# A minibinder against an IS200/IS605 family transposase

The surface covered by this binder was a mostly helical patch on an IS200/IS605 family transposase from Parasutterella, where hydrophobic side chains lay among lysines and arginines. The binder, 92 residues long, met it with its first and third helices.

The target sequence, possibly one domain of the protein: MQLSTGSHCVINLKAHLIFVVAYRRKVISSTILERLKEIFADLCLRDQVRPLECSQEEDHVHLLISYPPTICFSNLVRKLKTISSLKICQEFFNQIRRMLWGKRFWTKSYCVI

The starting binder: QKAEEVLLQLIQLFFQFFFMMNVLYDYYEDEDDDEDDEEYEEDYEEDEEDEEEEEEEGEEDDEDIYEEIKDVLDDWAKQFLKLAQKLIAALQ

The predicted pose of the binder on its target:
């Protein structure tokens, strides 16, 4: 069995990333969620990761991805958290201002299922 | 009235900047290990001056992050300059 990379070889690896809002704050509105989907999609595509679904339940966001076997999850997640925090803070500051007193938007950890 | 409104907007911009600096600080601190609660003895000597070997571009992904960070900071700087000019004009 050989897995060919860089061609039309179908590599169907999927992961479910779960990001939890720091201190379980209910800060993510539908507008913010739509922006998060855009940010995550752009960053995923740069790493040849295909975002399949992104949704929110209470205080966490679920991102389902299809990824190549060469991906480094820790690096991908670090980019997703950092850039989304920066962009959401810049674009939606007035809406989430009070919730930023805790220093971070996401918790430090993430969950892959 | 005008000057006060601009000053309040500048104060909000500084709060935004402070948060962004915290996000960037966490980013650099998590580069290897993020055990903040542990007292870690920093006794690591770095005598291996190496790393001019342009191996390959495993680092290209990090450049994407830097460009996004620069874009965010540039937008912040543009807003800051605009508000500062408004404040100066309002004091005239």
């Amino acid at each position: 069995m050989q897995l060919s990379t860089g061609s039309h070889c179908v590599i169907n690896l999927k992961a479910h990333l779960i990001f939890v809002v720091a201190y379980r704050r209910k800060v993510i509105s539908s507008t913010i969620l739509e922006r998060l989907k855009e940010i995550f999609a752009d960053l995923c595509l740069r790493d040849q990761v295909r975002p399949l679904e992104c949704s929110q339940e209470e205080d966490h966001v679920h991102l389902l991805i299809s990824y190549p076997p060469t991906i480094c999850f820790s690096n991908l997640v670090r980019k997703l958290k950092t850039i989304s925090s920066l962009k959401i803070c810049q674009e939606f500051f007035n809406q989430i201002r009070r919730m930023l007193w805790g220093k971070r938007f996401w918790t430090k950890s993430y969950c892959v299922i | 009235q005008k000057a006060e409104e601009v000053l309040l907007q500048l104060i909000q911009l500084f709060f935004q900047f402070f948060f962004m600096m915290n996000v960037l600080y966490d980013y650099y601190e998590d580069e290897d290990d993020d055990e903040d609660d542990e007292e870690y003895e920093e006794d690591y000597e770095e005598d291996e001056e190496d790393e001019e070997e342009e191996e390959e571009e495993g680092e290209e992904d990090d450049e994407d992050i830097y460009e996004e960070i620069k874009d965010v900071l540039d937008d912040w700087a543009k807003q800051f300059l605009k508000l500062a000019q408004k404040l100066i004009a309002a004091l005239q």

Every structure and every effect on binding here was computed, not measured. Each trial was built on, and compared with, the best design so far, which we call the incumbent.

## F15K, M20V and V23K

In the binder's first helix, Phe15 rested on the target's Phe93, Met20 on Leu86, and Val23 on Thr82, Ser85 and Leu86. With these three mutations, the complex was predicted to form less readily. The variant could not be placed reliably. Lysines on a greasy face may have been costly, but the mutations could not be separated.

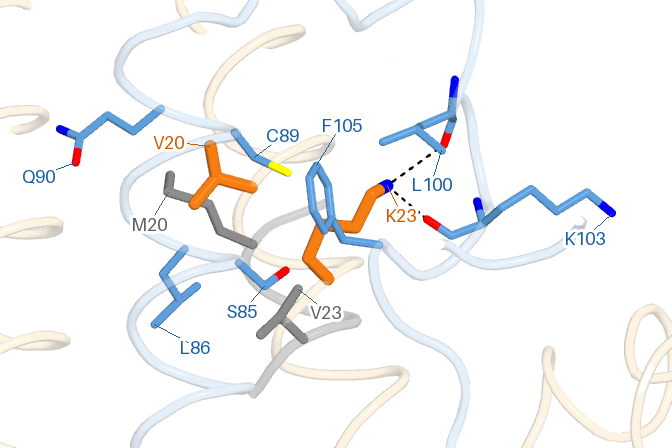
V23K and M20V near target Ser85, Leu86 and Cys89, with old side chains gray, new ones orange and target residues blue. Each close-up shows one of several predicted models, with close polar atoms joined by dashes; the description keeps to bonds found in a majority of the models.

## I65K and E68K

In the third helix, Ile65 touched the target's Lys79 and Ile83. Glu68 lay against Ile83 and paired with Arg46 and Lys87, though close to the like-charged Asp42. Introducing the two lysines brought a decline in predicted binding. No dependable pose emerged, perhaps because the new positive charges faced basic target residues.

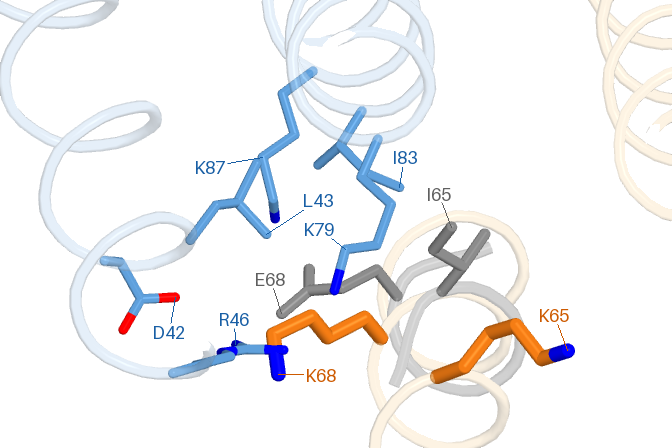
E68K and I65K laid onto the earlier pose, near target Arg46, Lys79, Ile83 and Lys87.

## E35G

The binder's Glu35 sat in a loop, with no steady target contact. With glycine there, the target was expected to find it an essentially unchanged partner. Glycine made no lasting contact either, and the incumbent stayed.

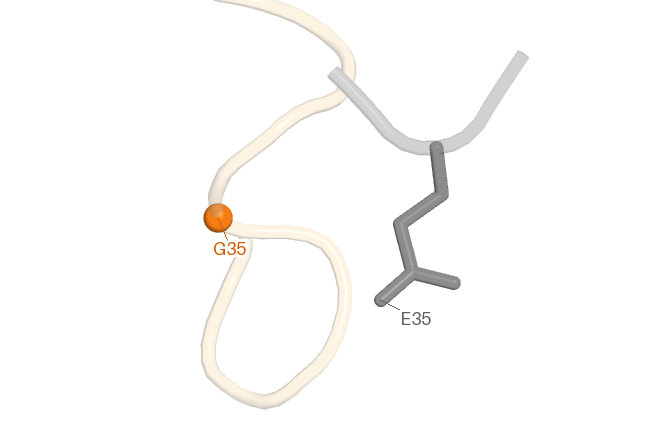
E35G, with the old binder laid onto the new pose and no target residue close enough to draw.

## F19D and D36E

The binder's Phe19 nestled among the target's Cys89, Leu100, Lys103 and Arg104, while its loop residue Asp36 had no regular partner. These mutations left a weaker predicted binder. Its placement was uncertain. Burying a carboxylate where a ring had been was a plausible cost, though F19D was not tested alone.

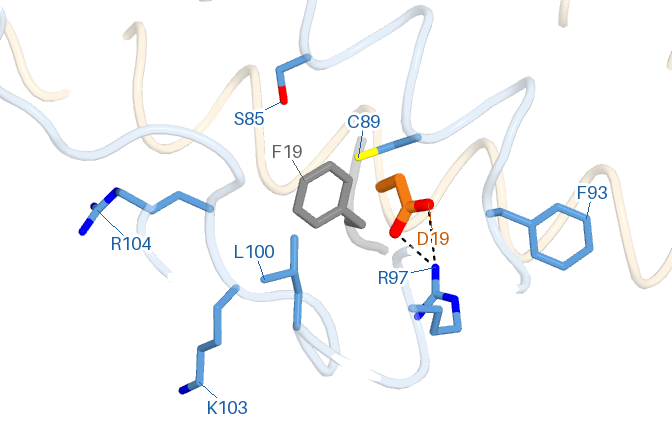
F19D among target Cys89, Phe93, Leu100, Lys103 and Arg104.

## Q16R

The binder's Gln16 hydrogen-bonded to the target backbone at Cys89 and Gln90, and leaned on Gln90 and Phe93. Once Q16R was made, the modelled interaction was undermined. There was no trustworthy pose to inspect, but the longer, charged arginine may have been unable to reproduce the amide's fit.

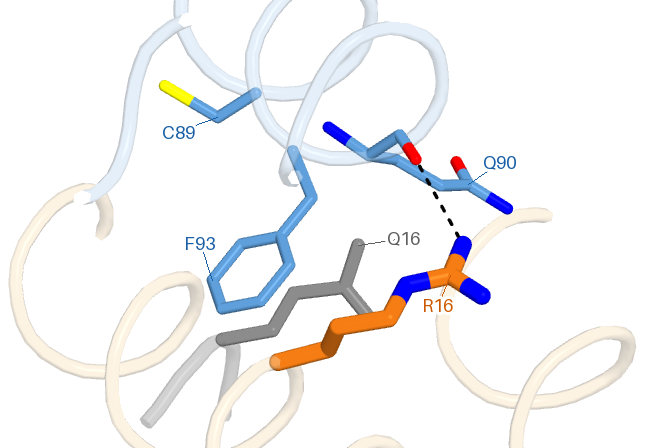
Q16R beside target Cys89, Gln90 and Phe93.

## F19H

This trial changed only the binder's Phe19, between the target's Cys89, Leu100, Lys103 and Arg104. In the F19H variant, predicted binding was weaker than in the incumbent. The docking was again uncertain. Histidine is aromatic but smaller and more polar, so the site probably needed hydrophobic bulk.

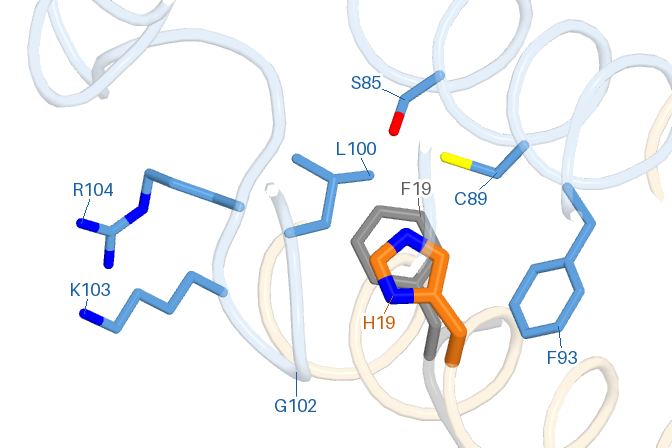
F19H among target Cys89, Phe93, Leu100 and Lys103.

## E68V

The binder's Glu68 had salt bridges to the target's Arg46 and Lys87, with Ile83 and the acidic Asp42 alongside. With E68V, the complex was predicted to form far more readily, and this became the incumbent.

Valine settled against the target's Ile83, Leu86 and Lys87. Elsewhere, the binder's Asp64 paired with Arg46, Met20 reached Cys89, and Tyr27 gained a backbone hydrogen bond with Arg78, while Val72 lost its Leu86 contact and its hydrogen bond to Gln90. Position 68 apparently suited a hydrophobic group, which also removed the repulsion from Asp42. A residue that forms salt bridges can still be worth replacing.

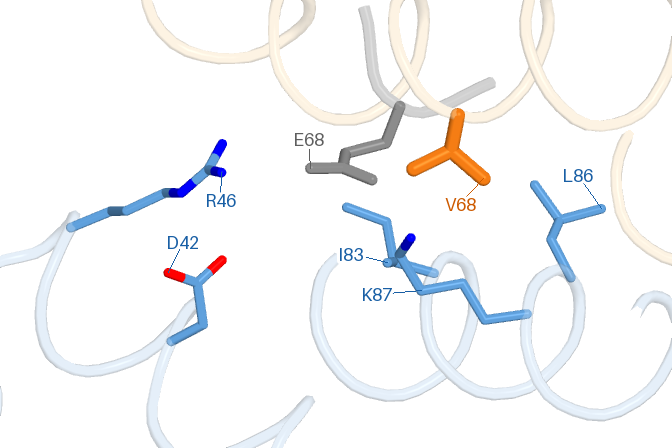
E68V near target Asp42, Arg46, Ile83, Leu86 and Lys87.

## E31Q and D71Y

The binder's Glu31 had no steady contact at this stage, and Asp71 hydrogen-bonded to the target's Gln90. Introducing this pair produced a steep decline in predicted binding. No reliable pose remained. Lost negative charge or the bulk of tyrosine could have contributed.

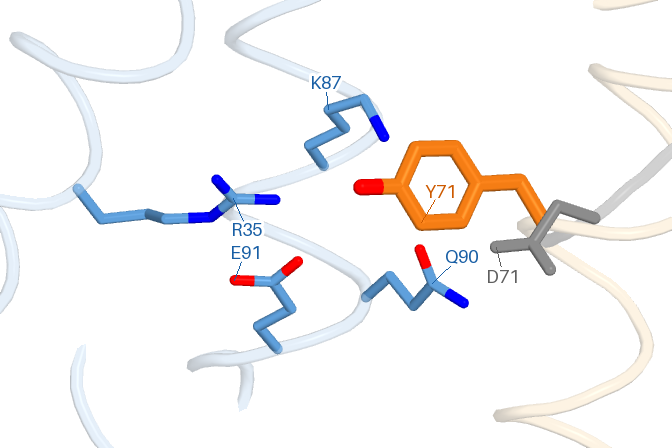
D71Y laid onto the earlier pose, near target Lys87, Gln90 and Glu91.

## L10I and F19M

The binder's Leu10 made no regular target contact, while Phe19 now touched the target's Cys89, Phe93, Leu100 and Lys103. With both mutations engineered in, the target was expected to find it a looser partner. The pose shifted, Ile10 stayed uninvolved, and Met19 kept those neighbours except Lys103. A flexible chain may have filled the site less well than a ring, although L10I could also have mattered.

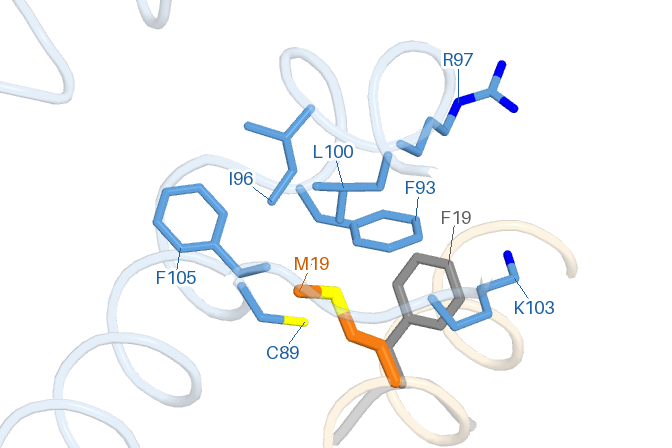
F19M among target Cys89, Phe93, Leu100 and Lys103.

## Y27F and D61N

The binder's Tyr27 lay against the target's Arg78 and Thr82, with a backbone hydrogen bond to Arg78. Asp61 had no steady partner. These mutations left a much weaker predicted binder. Phe27 kept tyrosine's contacts, and Asn61 grazed the target's Asp47, Asn75 and Lys79. The binder's Ile65 lost Thr82, and Val68 lost Leu86. Such modest changes did not explain the size of the drop.

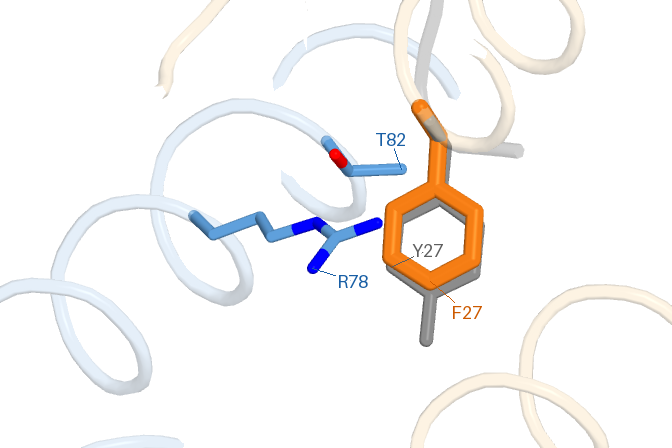
Y27F beside target Arg78 and Thr82.

## F15E, D30E and I69A

The binder's Phe15 rested on the target's Phe93, Asp30 had no steady contact, and Ile69 just brushed Leu86. Once all three mutations were made, the modelled interaction was strengthened, and the variant became the incumbent. Glu15 kept the Phe93 contact and added a salt bridge to the target's Arg97. Glu30 grazed Arg78, and Ala69 still brushed Leu86. The new ion pair was a plausible explanation, but no mutation was isolated.

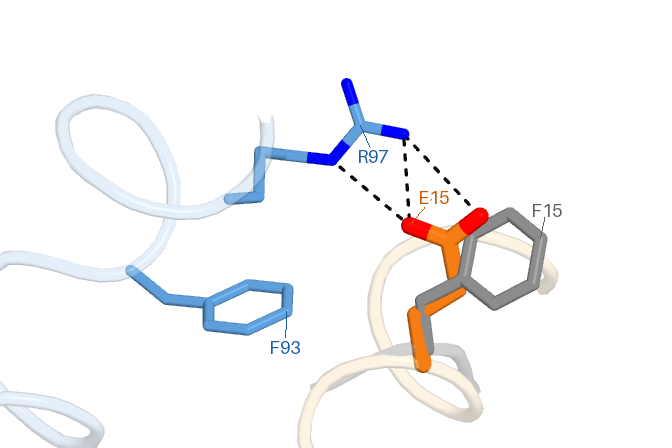
F15E beside target Phe93 and Arg97.

## D64E and D75N

The binder's Asp64 paired with the target's Arg46 and Lys79, close to the acidic Asp47, while Asp75 only skimmed Gln90. In this variant, predicted binding was about as strong as in the incumbent, which stayed. The pose shifted, but both replacements kept the same partners.

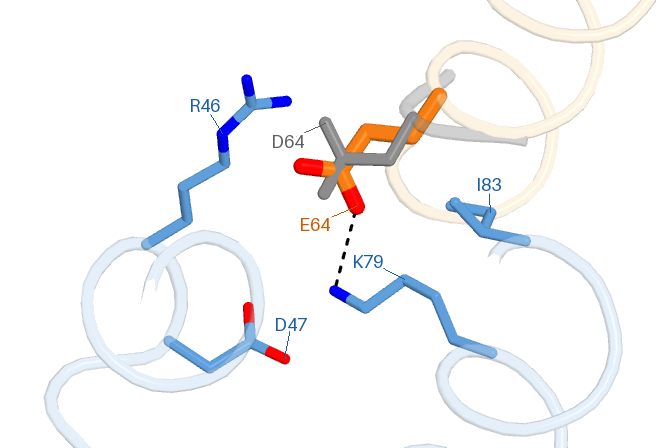
D64E among target Arg46, Asp47, Lys79 and Ile83.

## Q12I and D64E

The binder's Gln12 lightly touched the target's Phe93, Asn94 and Arg97, and Asp64 bridged Arg46 and Lys79. With these two mutations, the complex was predicted to form more readily, giving a new incumbent. Ile12 sat firmly against Phe93 and Arg97, while Glu64 kept the existing pairings. Added hydrophobic contact at position 12 seemed the likelier reason, though neither mutation was tested alone.

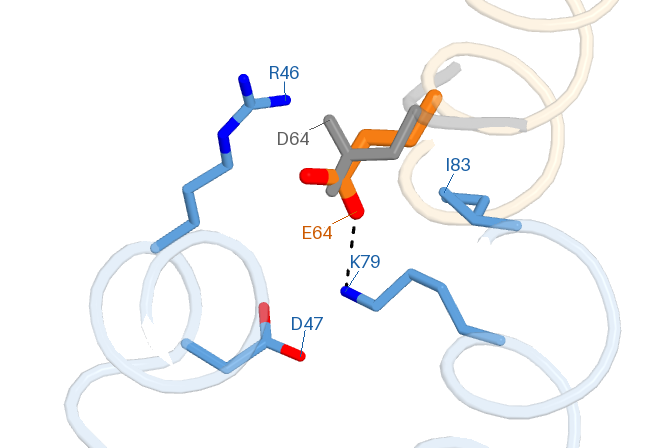
D64E, here made alongside Q12I, near target Arg46, Asp47 and Lys79.

## D26E

The binder's Asp26 formed a salt bridge with the target's Arg104. Introducing D26E gave no real shift in predicted binding, and it was not kept. Glutamate held the bridge, suggesting that either length would serve, although the binder's Ile65 lost touch with Lys79.

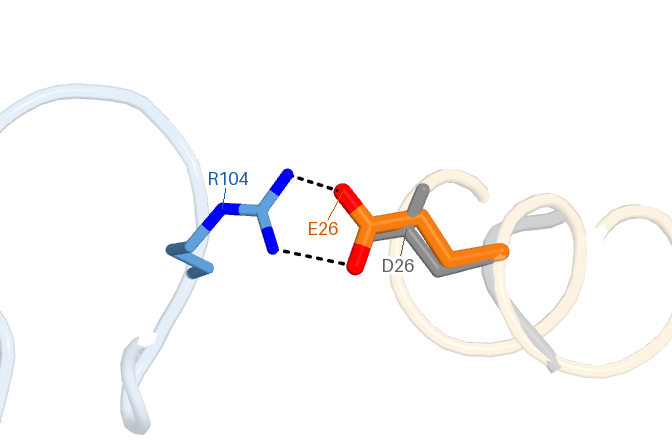
D26E beside target Arg104.

## D26E and D75N

Again the binder's Asp26 was paired with the target's Arg104, and Asp75 skimmed Gln90. With both replaced, the target was expected to find it much the same partner. Both contacts persisted and the incumbent stayed, suggesting that the charge at position 75 mattered little.

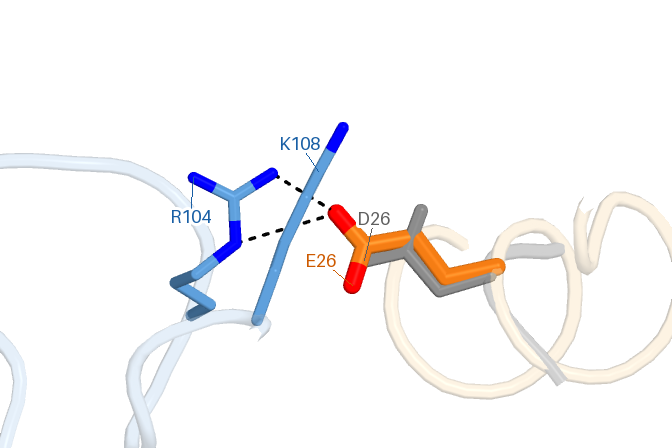
D26E near target Arg104 and Lys108.

## D26W, E64D and V72H

The binder's Asp26 paired with the target's Arg104, Glu64 paired with Arg46 and Lys79 near Asp47, and Val72 touched Gln90. These mutations left a weaker predicted binder. Trp26 lay against Arg104 without a salt bridge, Asp64 kept its ion pairs, and His72 reached Cys89 as well as Gln90. The binder's Asp71 gained a hydrogen bond to Gln90, but Met20 lost Leu86 and Cys89, and Ile65 lost Lys79. The bulkier residues may have disturbed the central packing.

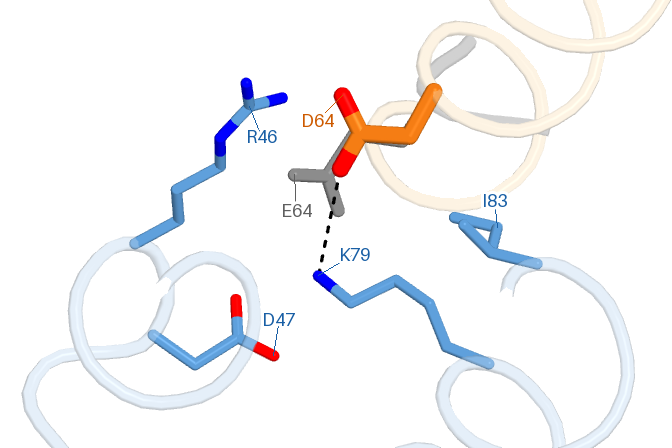
E64D among target Arg46, Asp47, Lys79 and Ile83.

## E15L, F19E and D75N

The binder's Glu15 touched the target's Phe93 and paired with Arg97, and Asp75 skimmed Gln90. Phe19 by now contacted Cys89, Phe93, Leu100, Lys103, Arg104 and Phe105. Once these mutations were made, the modelled interaction was undermined.

Leu15 kept Phe93 but lost the salt bridge, Glu19 retained only Cys89, Phe93 and Leu100, and Asn75 still skimmed Gln90. The binder's Asn22 lost Lys103, while Gln16 gained a hydrogen bond to the Gln90 backbone. Losing the ring or the ion pair could each have hurt.

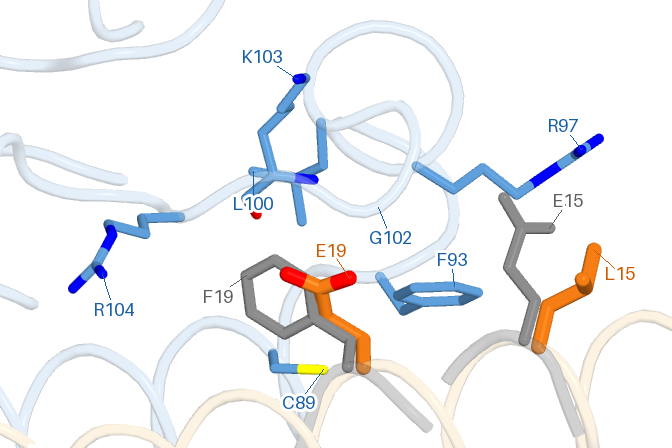
F19E and E15L near target Phe93, Arg97, Leu100 and Lys103.

## Y44E

The binder's Tyr44 was a loop residue without steady target contact. In the Y44E variant, predicted binding was about as strong as in the incumbent, which stayed. Glutamate found no partner either, so extra negative charge there apparently offered little.

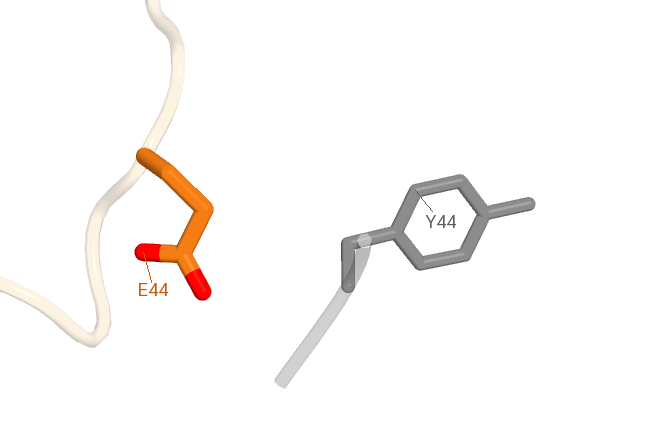
Y44E, with the old binder laid onto the new pose and no target residue near enough to draw.

## D61E and D62F

The binder's Asp61 now paired with the target's Lys79, near Asp47, while Asp62 had no regular contact. With these mutations, the complex was predicted to form less readily. Glu61 hydrogen-bonded to the target's Asn75 instead, and Phe62 merely grazed Arg78. These contacts may not have repaid the lost salt bridge.

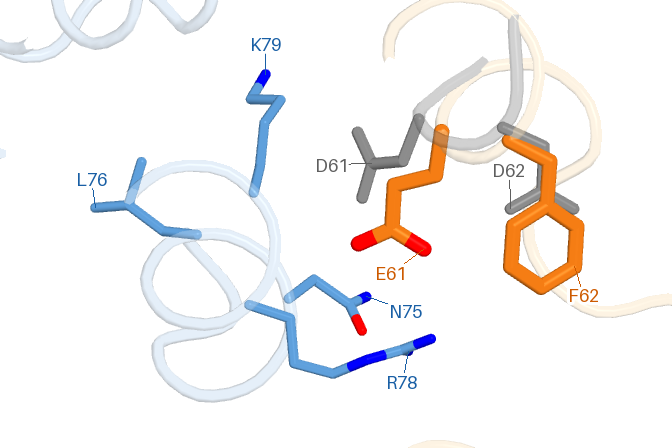
D61E and D62F near target Asn75, Arg78 and Lys79.

## The final design

The best design was the incumbent from the Q12I and D64E trial, which also carried E68V, F15E, D30E and I69A. It was predicted to bind far better than the starting binder, with a confidently modelled interface.

Its sequence: QKAEEVLLQLIILFEQFFFMMNVLYDYYEEEDDDEDDEEYEEDYEEDEEDEEEEEEEGEEDDEEIYEVAKDVLDDWAKQFLKLAQKLIAALQ

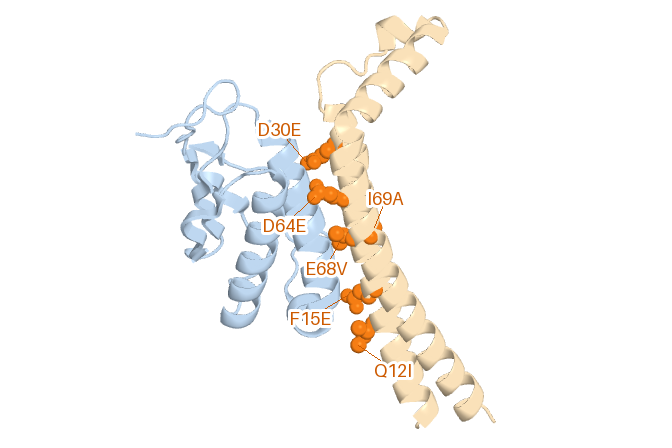
The final complex, with the target pale blue, the binder pale orange and side chains differing from the start as orange spheres.

## What this target wants

The predictions favored a hydrophobic centre. The binder's Met20, Val23, Leu24, Ile65 and Val68 covered the target's Thr82, Ile83 and Leu86, and valine in place of glutamate at 68 was the clearest single gain. Phenylalanine was preferred at 19, beside the target's Cys89, Phe93 and Leu100, since every variant replacing it fared worse. Gln16 supplied a hydrogen bond to the target backbone, Ile12 covered Phe93, and Tyr27 lay against Arg78.

Around that centre, the favored designs set acids against the target's basic residues: Glu15 with Arg97, Asp26 with Arg104, Glu31 with Arg78, Asp61 with Lys79, and Glu64 with Arg46 and Lys79. Either acid appeared acceptable at 26 and 64, and the loop mutations at 35 and 44 made little difference.

The predictions argued against arginine at 16 and histidine at 19. With less certainty, because the mutations came in groups, they also disfavored lysines on the contact face, acids at 19, bulky rings at 26, 71 and 72, and the combination of Y27F with D61N.